Engineer: Which surface does the nanobody cover on this MIP18 family-like domain-containing protein?

The target is: MVTKEEVLEALKAVSDPEIGYDVVNLGLVYDIQINGNRVYIKMTMTAPTCPVTPWILSEAQRVVEELPGVEACDIELVWDPPWNPKMMSDEAKQALNIDY

The starting binder is: QVQLQESGGGLVQPGGSLRLSCAASGFTISGGVMSWVRQAPGEGREWVSYIRSFGDETYYADSVKGRFTIARDNVKNTLYLLMDSLKSDDTAVYYCARSIAIDGPEPGPLIYLVWGQGTQVTVSS

A model of the two together, with the target as the first chain:
């Protein structure tokens, strides 16, 4: 049975190409639910008009579905709560020169 | 490499039935949200049905509820739309699509990632 930690680690391979950081460190992964070999993920984006959104979501589905023990990944795009830069990891904030 | 190919369309009389098929390659049909969308001549695209992978929940547009059934065969990697009690208003090109759900009441809007090429359904006496 796949774990939330394994799903999060896989999602680190998916980056926002305009920012240069992965979706996990950017704080875009809001929820992960696992039922046997099926995974559900709530994800958001840094802005609602981001033109690469379909690509990012498609890549997230792919990397999770490639995990051993995962037969299905269902990603839902969510906008509430709205993303803000404070949701980023400390590592990403430091790398991007963002004040705390 | 990622492709969807619909088949099973045709000419049918009102009250008739058809089964549409959508064969997937380059990904597994078991994942994500799979949907059917139709487009009548001179009109925009209208979603018809979708199925979610996490709970196998199905949703239908009000115009087809009770007449159409979406189903998925993970062994054959194929999505189906079983259409009964067809009406002239059902005449359209039918597309399958791989999709992403957007938060909100379901059924709700989707982001469409991959489209099939379409199959024509014509309901005429």
């Amino acid at each position: 049975m796949v774990t939330k930690e394994e799903v999060l680690e896989a999602l680190k391979a998916v980056s926002d190409p305009e920012i240069g950081y992965d979706v996990v460190n950017l704080g875009l992964v809001y929820d992960i639910q696992i039922n046997g070999n099926r995974v559900y993920i709530k994800m958001t984006m840094t802005a609602p008009t981001c033109p690469v959104t379909p690509w990012i979501l498609s890549e997230a589905q792919r990397v999770v579905e490639e995990l051993p023990g995962v037969e299905a990944c269902d990603i839902e795009l969510v906008w509430d709560p709205p993303w803000n830069p404070k949701m980023m990891s400390d590592e990403a904030k430091q790398a991007l020169n963002i004040d705390y | 490499q990622v492709q969807l190919q619909e088949s099973g369309g045709g000419l049918v009389q009102p009250g008739g039935s058809l089964r549409l098929s959508c064969a997937a390659s380059g990904f597994t049909i078991s994942g994500g949200v799979m949907s059917w969308v139709r487009q009548a001549p001179g009109e925009g695209r209208e979603w018809v049905s979708y199925i979610r992978s996490f709970g196998d929940e199905t949703y239908y547009a009000d115009s087809v509820k009770g007449r159409f059934t979406i189903a998925r065969d993970n062994v054959k990697n194929t999505l189906y739309l079983l259409m009964d009690s067809l009406k002239s208003d059902d005449t359209a090109v039918y597309y399958c699509a791989r999709s992403i759900a957007i938060d909100g009441p379901e059924p709700g809007p989707l982001i469409y990632l991959v489209w099939g090429q379409g199959t024509q359904v014509t309901v005429s006496s």

Analyst: It covers a helix face running from target T53 to E65, neighbouring strands bearing R38, Y40 and A72 to L77, and adjoining loops. Numbering is sequential along each chain, not an antibody scheme. All structures and binding outcomes here are computed rather than measured.

Engineer: Take I to V at position 102, in the binder's CDR3, where isoleucine only grazes target E76, L77 and W79. What does that do to the strength of the complex?

Analyst: It is predicted to strengthen it, making this design the current lead. Valine grazes the same residues, so the contacts don't explain the gain.

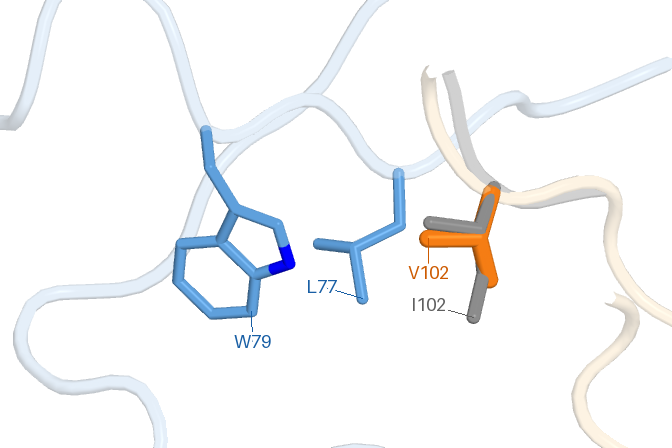
I to V at position 102, with the old side chain gray, the new one orange, and target L77 and W79 blue. Only one of the repeated predictions is pictured each time, with dashes for its possible hydrogen bonds; the text follows the consensus of the predictions, so the two can differ.

Engineer: Binder A101 shares a backbone hydrogen bond with target L77. Which way does affinity move with A to K at position 101?

Analyst: Downward, in the prediction. That bond survives, but binder S53 loses its backbone bond to target D74, and binder F54 leaves target I34. The binder may shift to accommodate lysine.

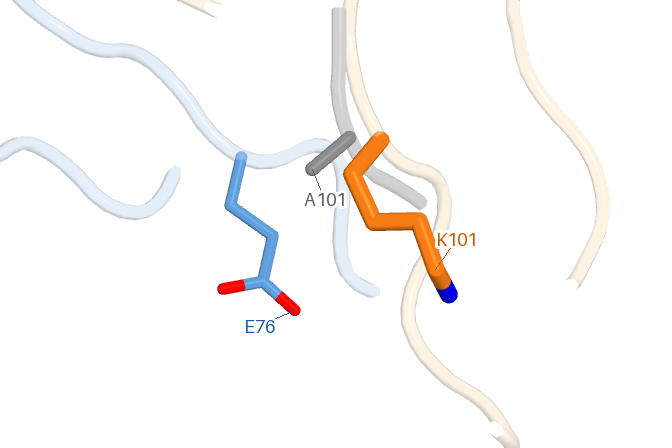
A to K at position 101, beside target E76.

Engineer: In CDR2, F54 rests against target Q33 to N35, R38 to Y40, and D74. Binder D103 pairs backbones with target L77 and touches V78, near E76. Should F to L at position 54 plus D to Y at position 103 go into affinity maturation?

Analyst: No; together they are expected to undermine binding severely. No reliable binding arrangement emerges, and neither mutation can be blamed alone.

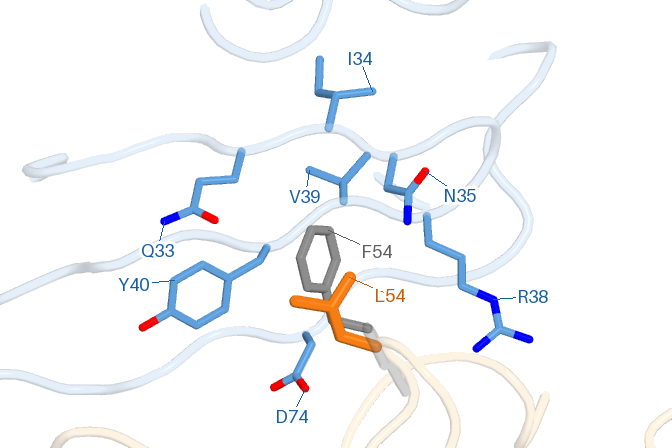
F to L at position 54, overlaid on the earlier pose, with target Q33 to N35, R38 to Y40, and D74.

Engineer: In CDR1, G32 has a backbone hydrogen bond with target C73. What's the verdict on G to K at position 32?

Analyst: Unfavourable, with weaker predicted binding. Lysine gives up that bond, touches target Q61 and forms a salt bridge with E65, while binder R98 loses its own bridge to E65. The two positive side chains probably compete.

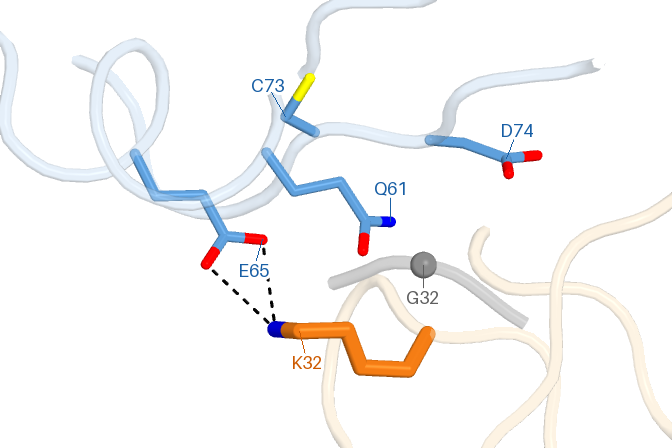
G to K at position 32, with target Q61, E65, C73 and D74.

Engineer: Binder S30 hydrogen-bonds to the backbone of target E71. Does S to R at position 30 leave affinity intact?

Analyst: No, computed affinity drops. Arginine merely brushes target E71 and A72, and binder S53 loses its backbone bond to target D74. The long side chain seems unable to replace serine's close-range bond.

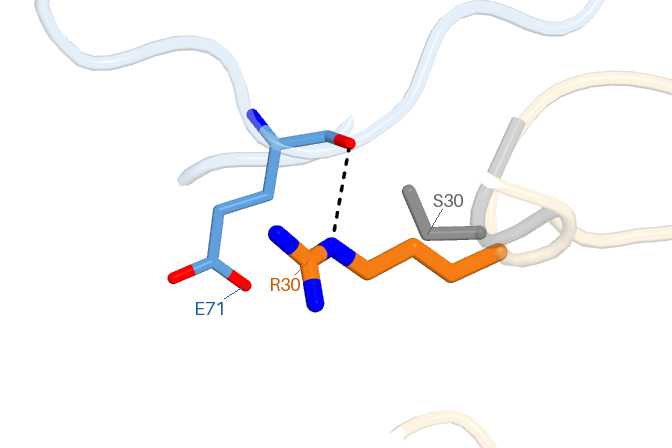
S to R at position 30, beside target E71.

Engineer: Back to binder G32 and its bond with target C73. What's the effect of G to Y at position 32?

Analyst: Positive, as modelled, and this becomes the current lead. Tyrosine lies against target Q61, A72 and C73, hydrogen-bonding to E65 and the C73 backbone. Other contacts rearrange: binder V102 settles onto target L77, while binder S30 and R52 lose their links to target E71 and D74 respectively. An uncharged ring plausibly fills this space without taking E65 from binder R98.

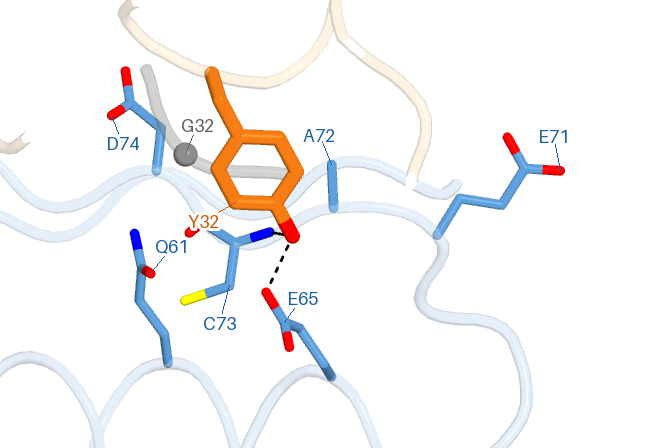
G to Y at position 32, with target Q61, E65 and E71 to D74.

Engineer: In CDR3, L113 sits against P54 and S58 of the target helix. What does L to F at position 113 do to the complex?

Analyst: Weakens it, by prediction. Phenylalanine touches the same pair, so the contacts offer no explanation, though a rigid ring may fit less comfortably.

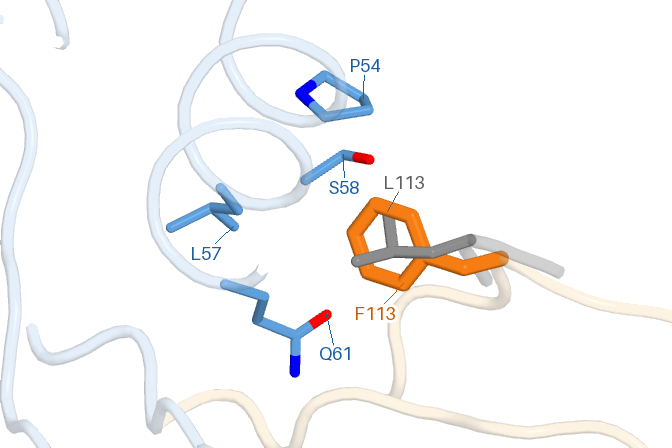
L to F at position 113, with target P54, L57, S58 and Q61.

Engineer: R98, also in CDR3, hydrogen-bonds to target Q61 and forms a salt bridge with E65. Where does affinity go with R to Y at position 98?

Analyst: Sharply downward, as computed, and the binder can't be placed with confidence. Tyrosine cannot make that salt bridge, suggesting that arginine anchors the binder to the helix.

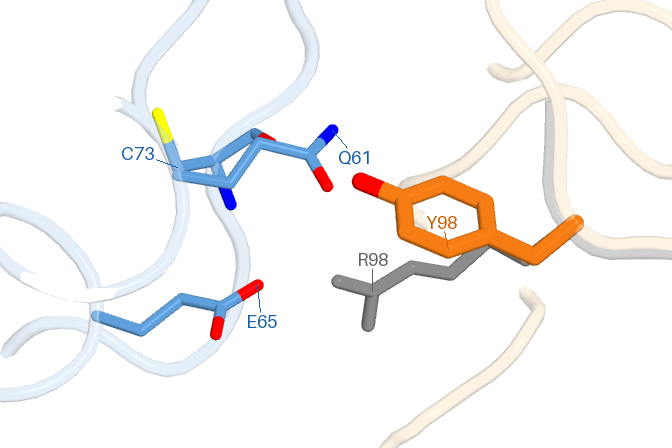
R to Y at position 98, overlaid on the earlier pose, with target Q61, E65 and C73.

Engineer: T28 in CDR1 has no consistent contact with the target. Should T to I at position 28 go into affinity maturation?

Analyst: Yes; it seems to boost predicted binding, and it joins the current lead. Isoleucine nestles against target E71 and A72, probably extending the interface by burying more nonpolar surface.

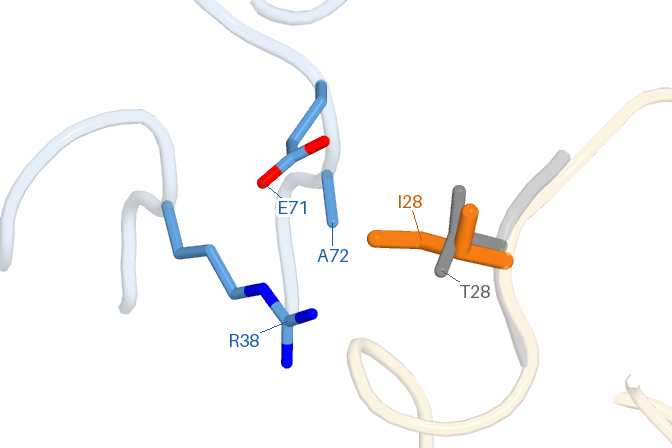
T to I at position 28, with target R38, E71 and A72.

Engineer: Binder I28 now has those contacts, and D103 still holds target L77 and V78. What's the verdict on I to T at position 28 with D to P at position 103?

Analyst: Very unfavourable, with much weaker modelled binding and no trustworthy placement. Threonine undoes a gain, and proline lacks the backbone NH that pairing with L77 may need. Either could contribute.

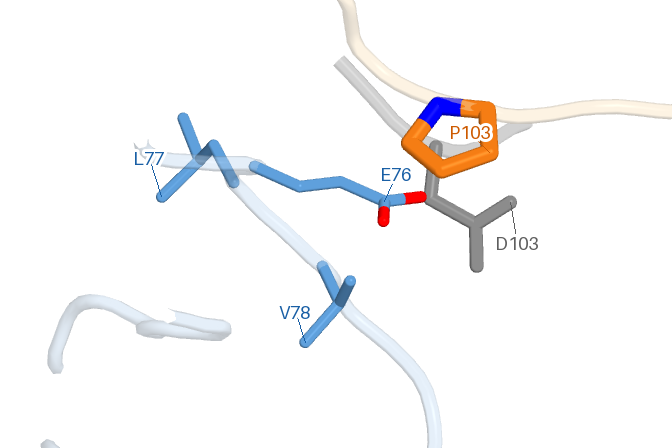
D to P at position 103, with target E76, L77 and V78.

Engineer: Binder V102 leans on target L77. Does affinity stay intact with V to Y at position 102?

Analyst: No, predicted affinity falls steeply. Tyrosine still touches L77, so the contacts leave this unexplained. Since valine also beats isoleucine, space may be limited here.

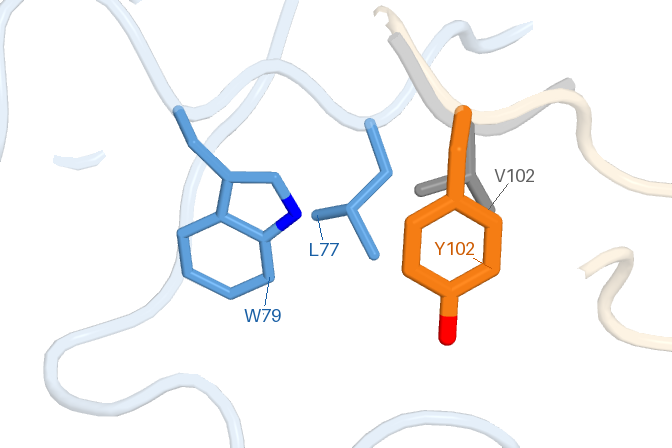
V to Y at position 102, with target L77 and W79.

Engineer: Binder D103 holds target L77 and V78 near the like-charged E76, while binder L113 meets target P54 and S58. What's the effect of D to E at position 103 with L to I at position 113?

Analyst: Positive, in the prediction, and both enter the current lead. Glutamate keeps the L77 and V78 contacts and adds hydrogen bonds to the target backbone at W79 and D80, although its charge now lies near D80 instead of E76. Isoleucine retains the helix contacts, and binder I100 replaces Y32 against target Q61. Glutamate's longer reach is a plausible cause, but neither mutation is seen alone.

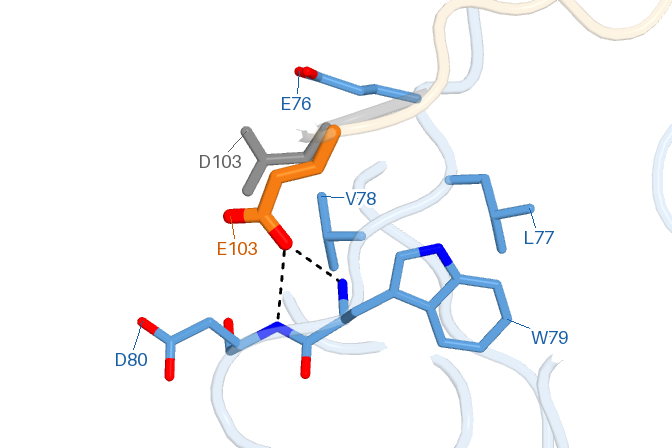
D to E at position 103, with target E76 to D80.

Engineer: Binder Y32 engages target E65, A72 and C73, and binder V102 touches target L77. What do Y to G at position 32 and V to I at position 102 do to the strength of the complex?

Analyst: They are predicted to weaken it greatly. Glycine only skims target D74, isoleucine keeps the L77 contact, and binder F54 moves from target Y40 to R38 and A72. Losing the ring probably matters, but both mutations reverse earlier gains.

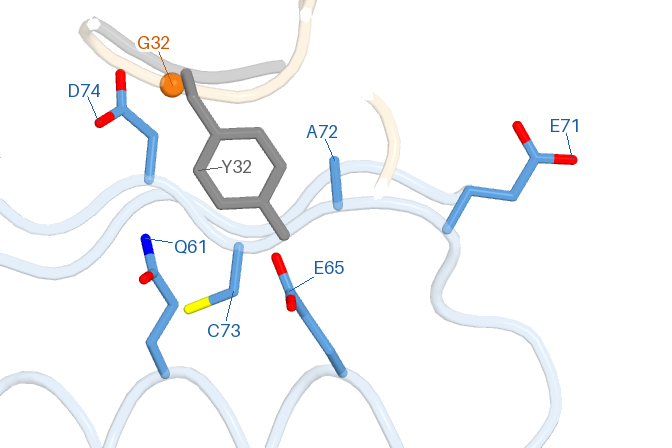
Y to G at position 32, with target Q61, E65 and E71 to D74.

Engineer: Binder R98 holds target Q61 and E65, and binder A101 pairs with target L77. Which direction does affinity take with R to N at position 98 plus A to W at position 101?

Analyst: Far downward, as modelled, with no dependable bound structure. Losing the salt bridge would fit the earlier result at 98, though tryptophan's bulk may also hurt.

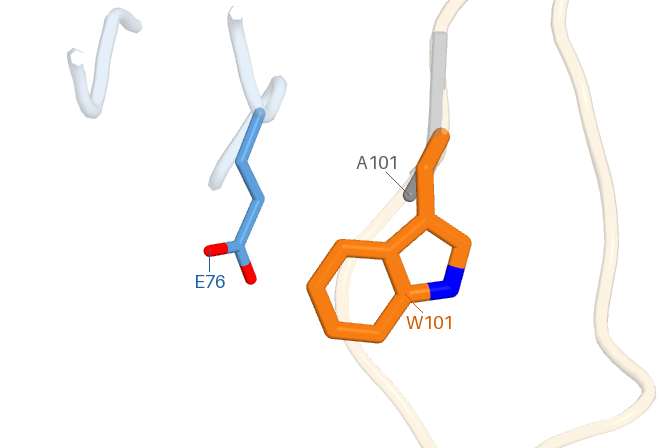
A to W at position 101, beside target E76.

Engineer: In the current lead, I28 touches target R38, E71 and A72, and binder A101 keeps its bond to target L77. Should I to P at position 28 with A to R at position 101 go into affinity maturation?

Analyst: Optional; predicted binding is about the same, so the current lead stays. Proline retains only the E71 contact. Arginine keeps the backbone bond and adds a salt bridge to target E76, and binder V102 gains contact with target W79. Gains and losses may cancel.

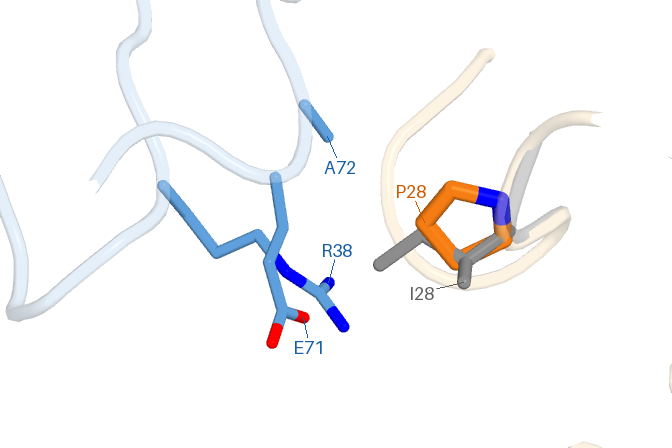
I to P at position 28, with target R38, E71 and A72.

Engineer: Binder I113 rests on target P54 and S58. What's the verdict on I to K at position 113?

Analyst: Unfavourable, with weaker binding expected. Lysine finds no stable partner, and binder R98 loses its hydrogen bond to target Q61. This uncharged patch probably offers too little to draw a charge out of water.

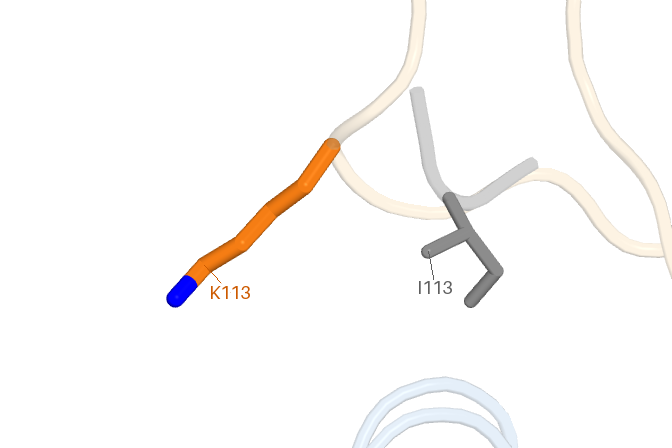
I to K at position 113, with the old binder overlaid on the new pose.

Engineer: Which design comes out best overall?

Analyst: The one carrying I28, Y32, V102, E103 and I113, which is predicted to bind far better than the start, with a confidently modelled interface.

Its sequence is: QVQLQESGGGLVQPGGSLRLSCAASGFIISGYVMSWVRQAPGEGREWVSYIRSFGDETYYADSVKGRFTIARDNVKNTLYLLMDSLKSDDTAVYYCARSIAVEGPEPGPLIYIVWGQGTQVTVSS

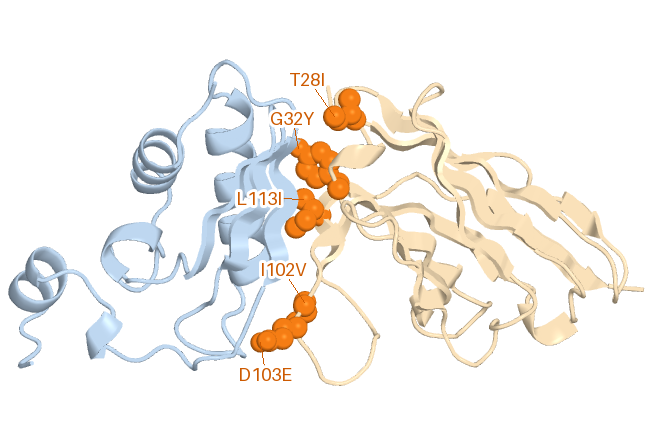
The whole final complex, with the target pale blue, the binder pale orange, and side chains that differ from the start as orange spheres.

Engineer: So what does this target want from a binder?

Analyst: At the target helix, the predictions favor arginine at binder position 98 for Q61 and E65, with aliphatic side chains at 100, 111 and 113. In CDR1, they favor nonpolar isoleucine at 28, a small hydrogen-bonding serine at 30, and tyrosine at 32, spanning target E65 and C73. Along target L77, they favor backbone pairing from binder positions 101 and 103, with compact valine between them. Glutamate at 103 and phenylalanine at 54 look useful, though that evidence comes from paired mutations.

They disfavor replacing binder R98, putting rings at 102 or 113, and adding arginine at 30 or lysine at 32, 101 or 113. Proline and tyrosine at 103 are also suspect. Although this target surface is rich in acidic residues, no design that introduces lysine or arginine improves predicted binding.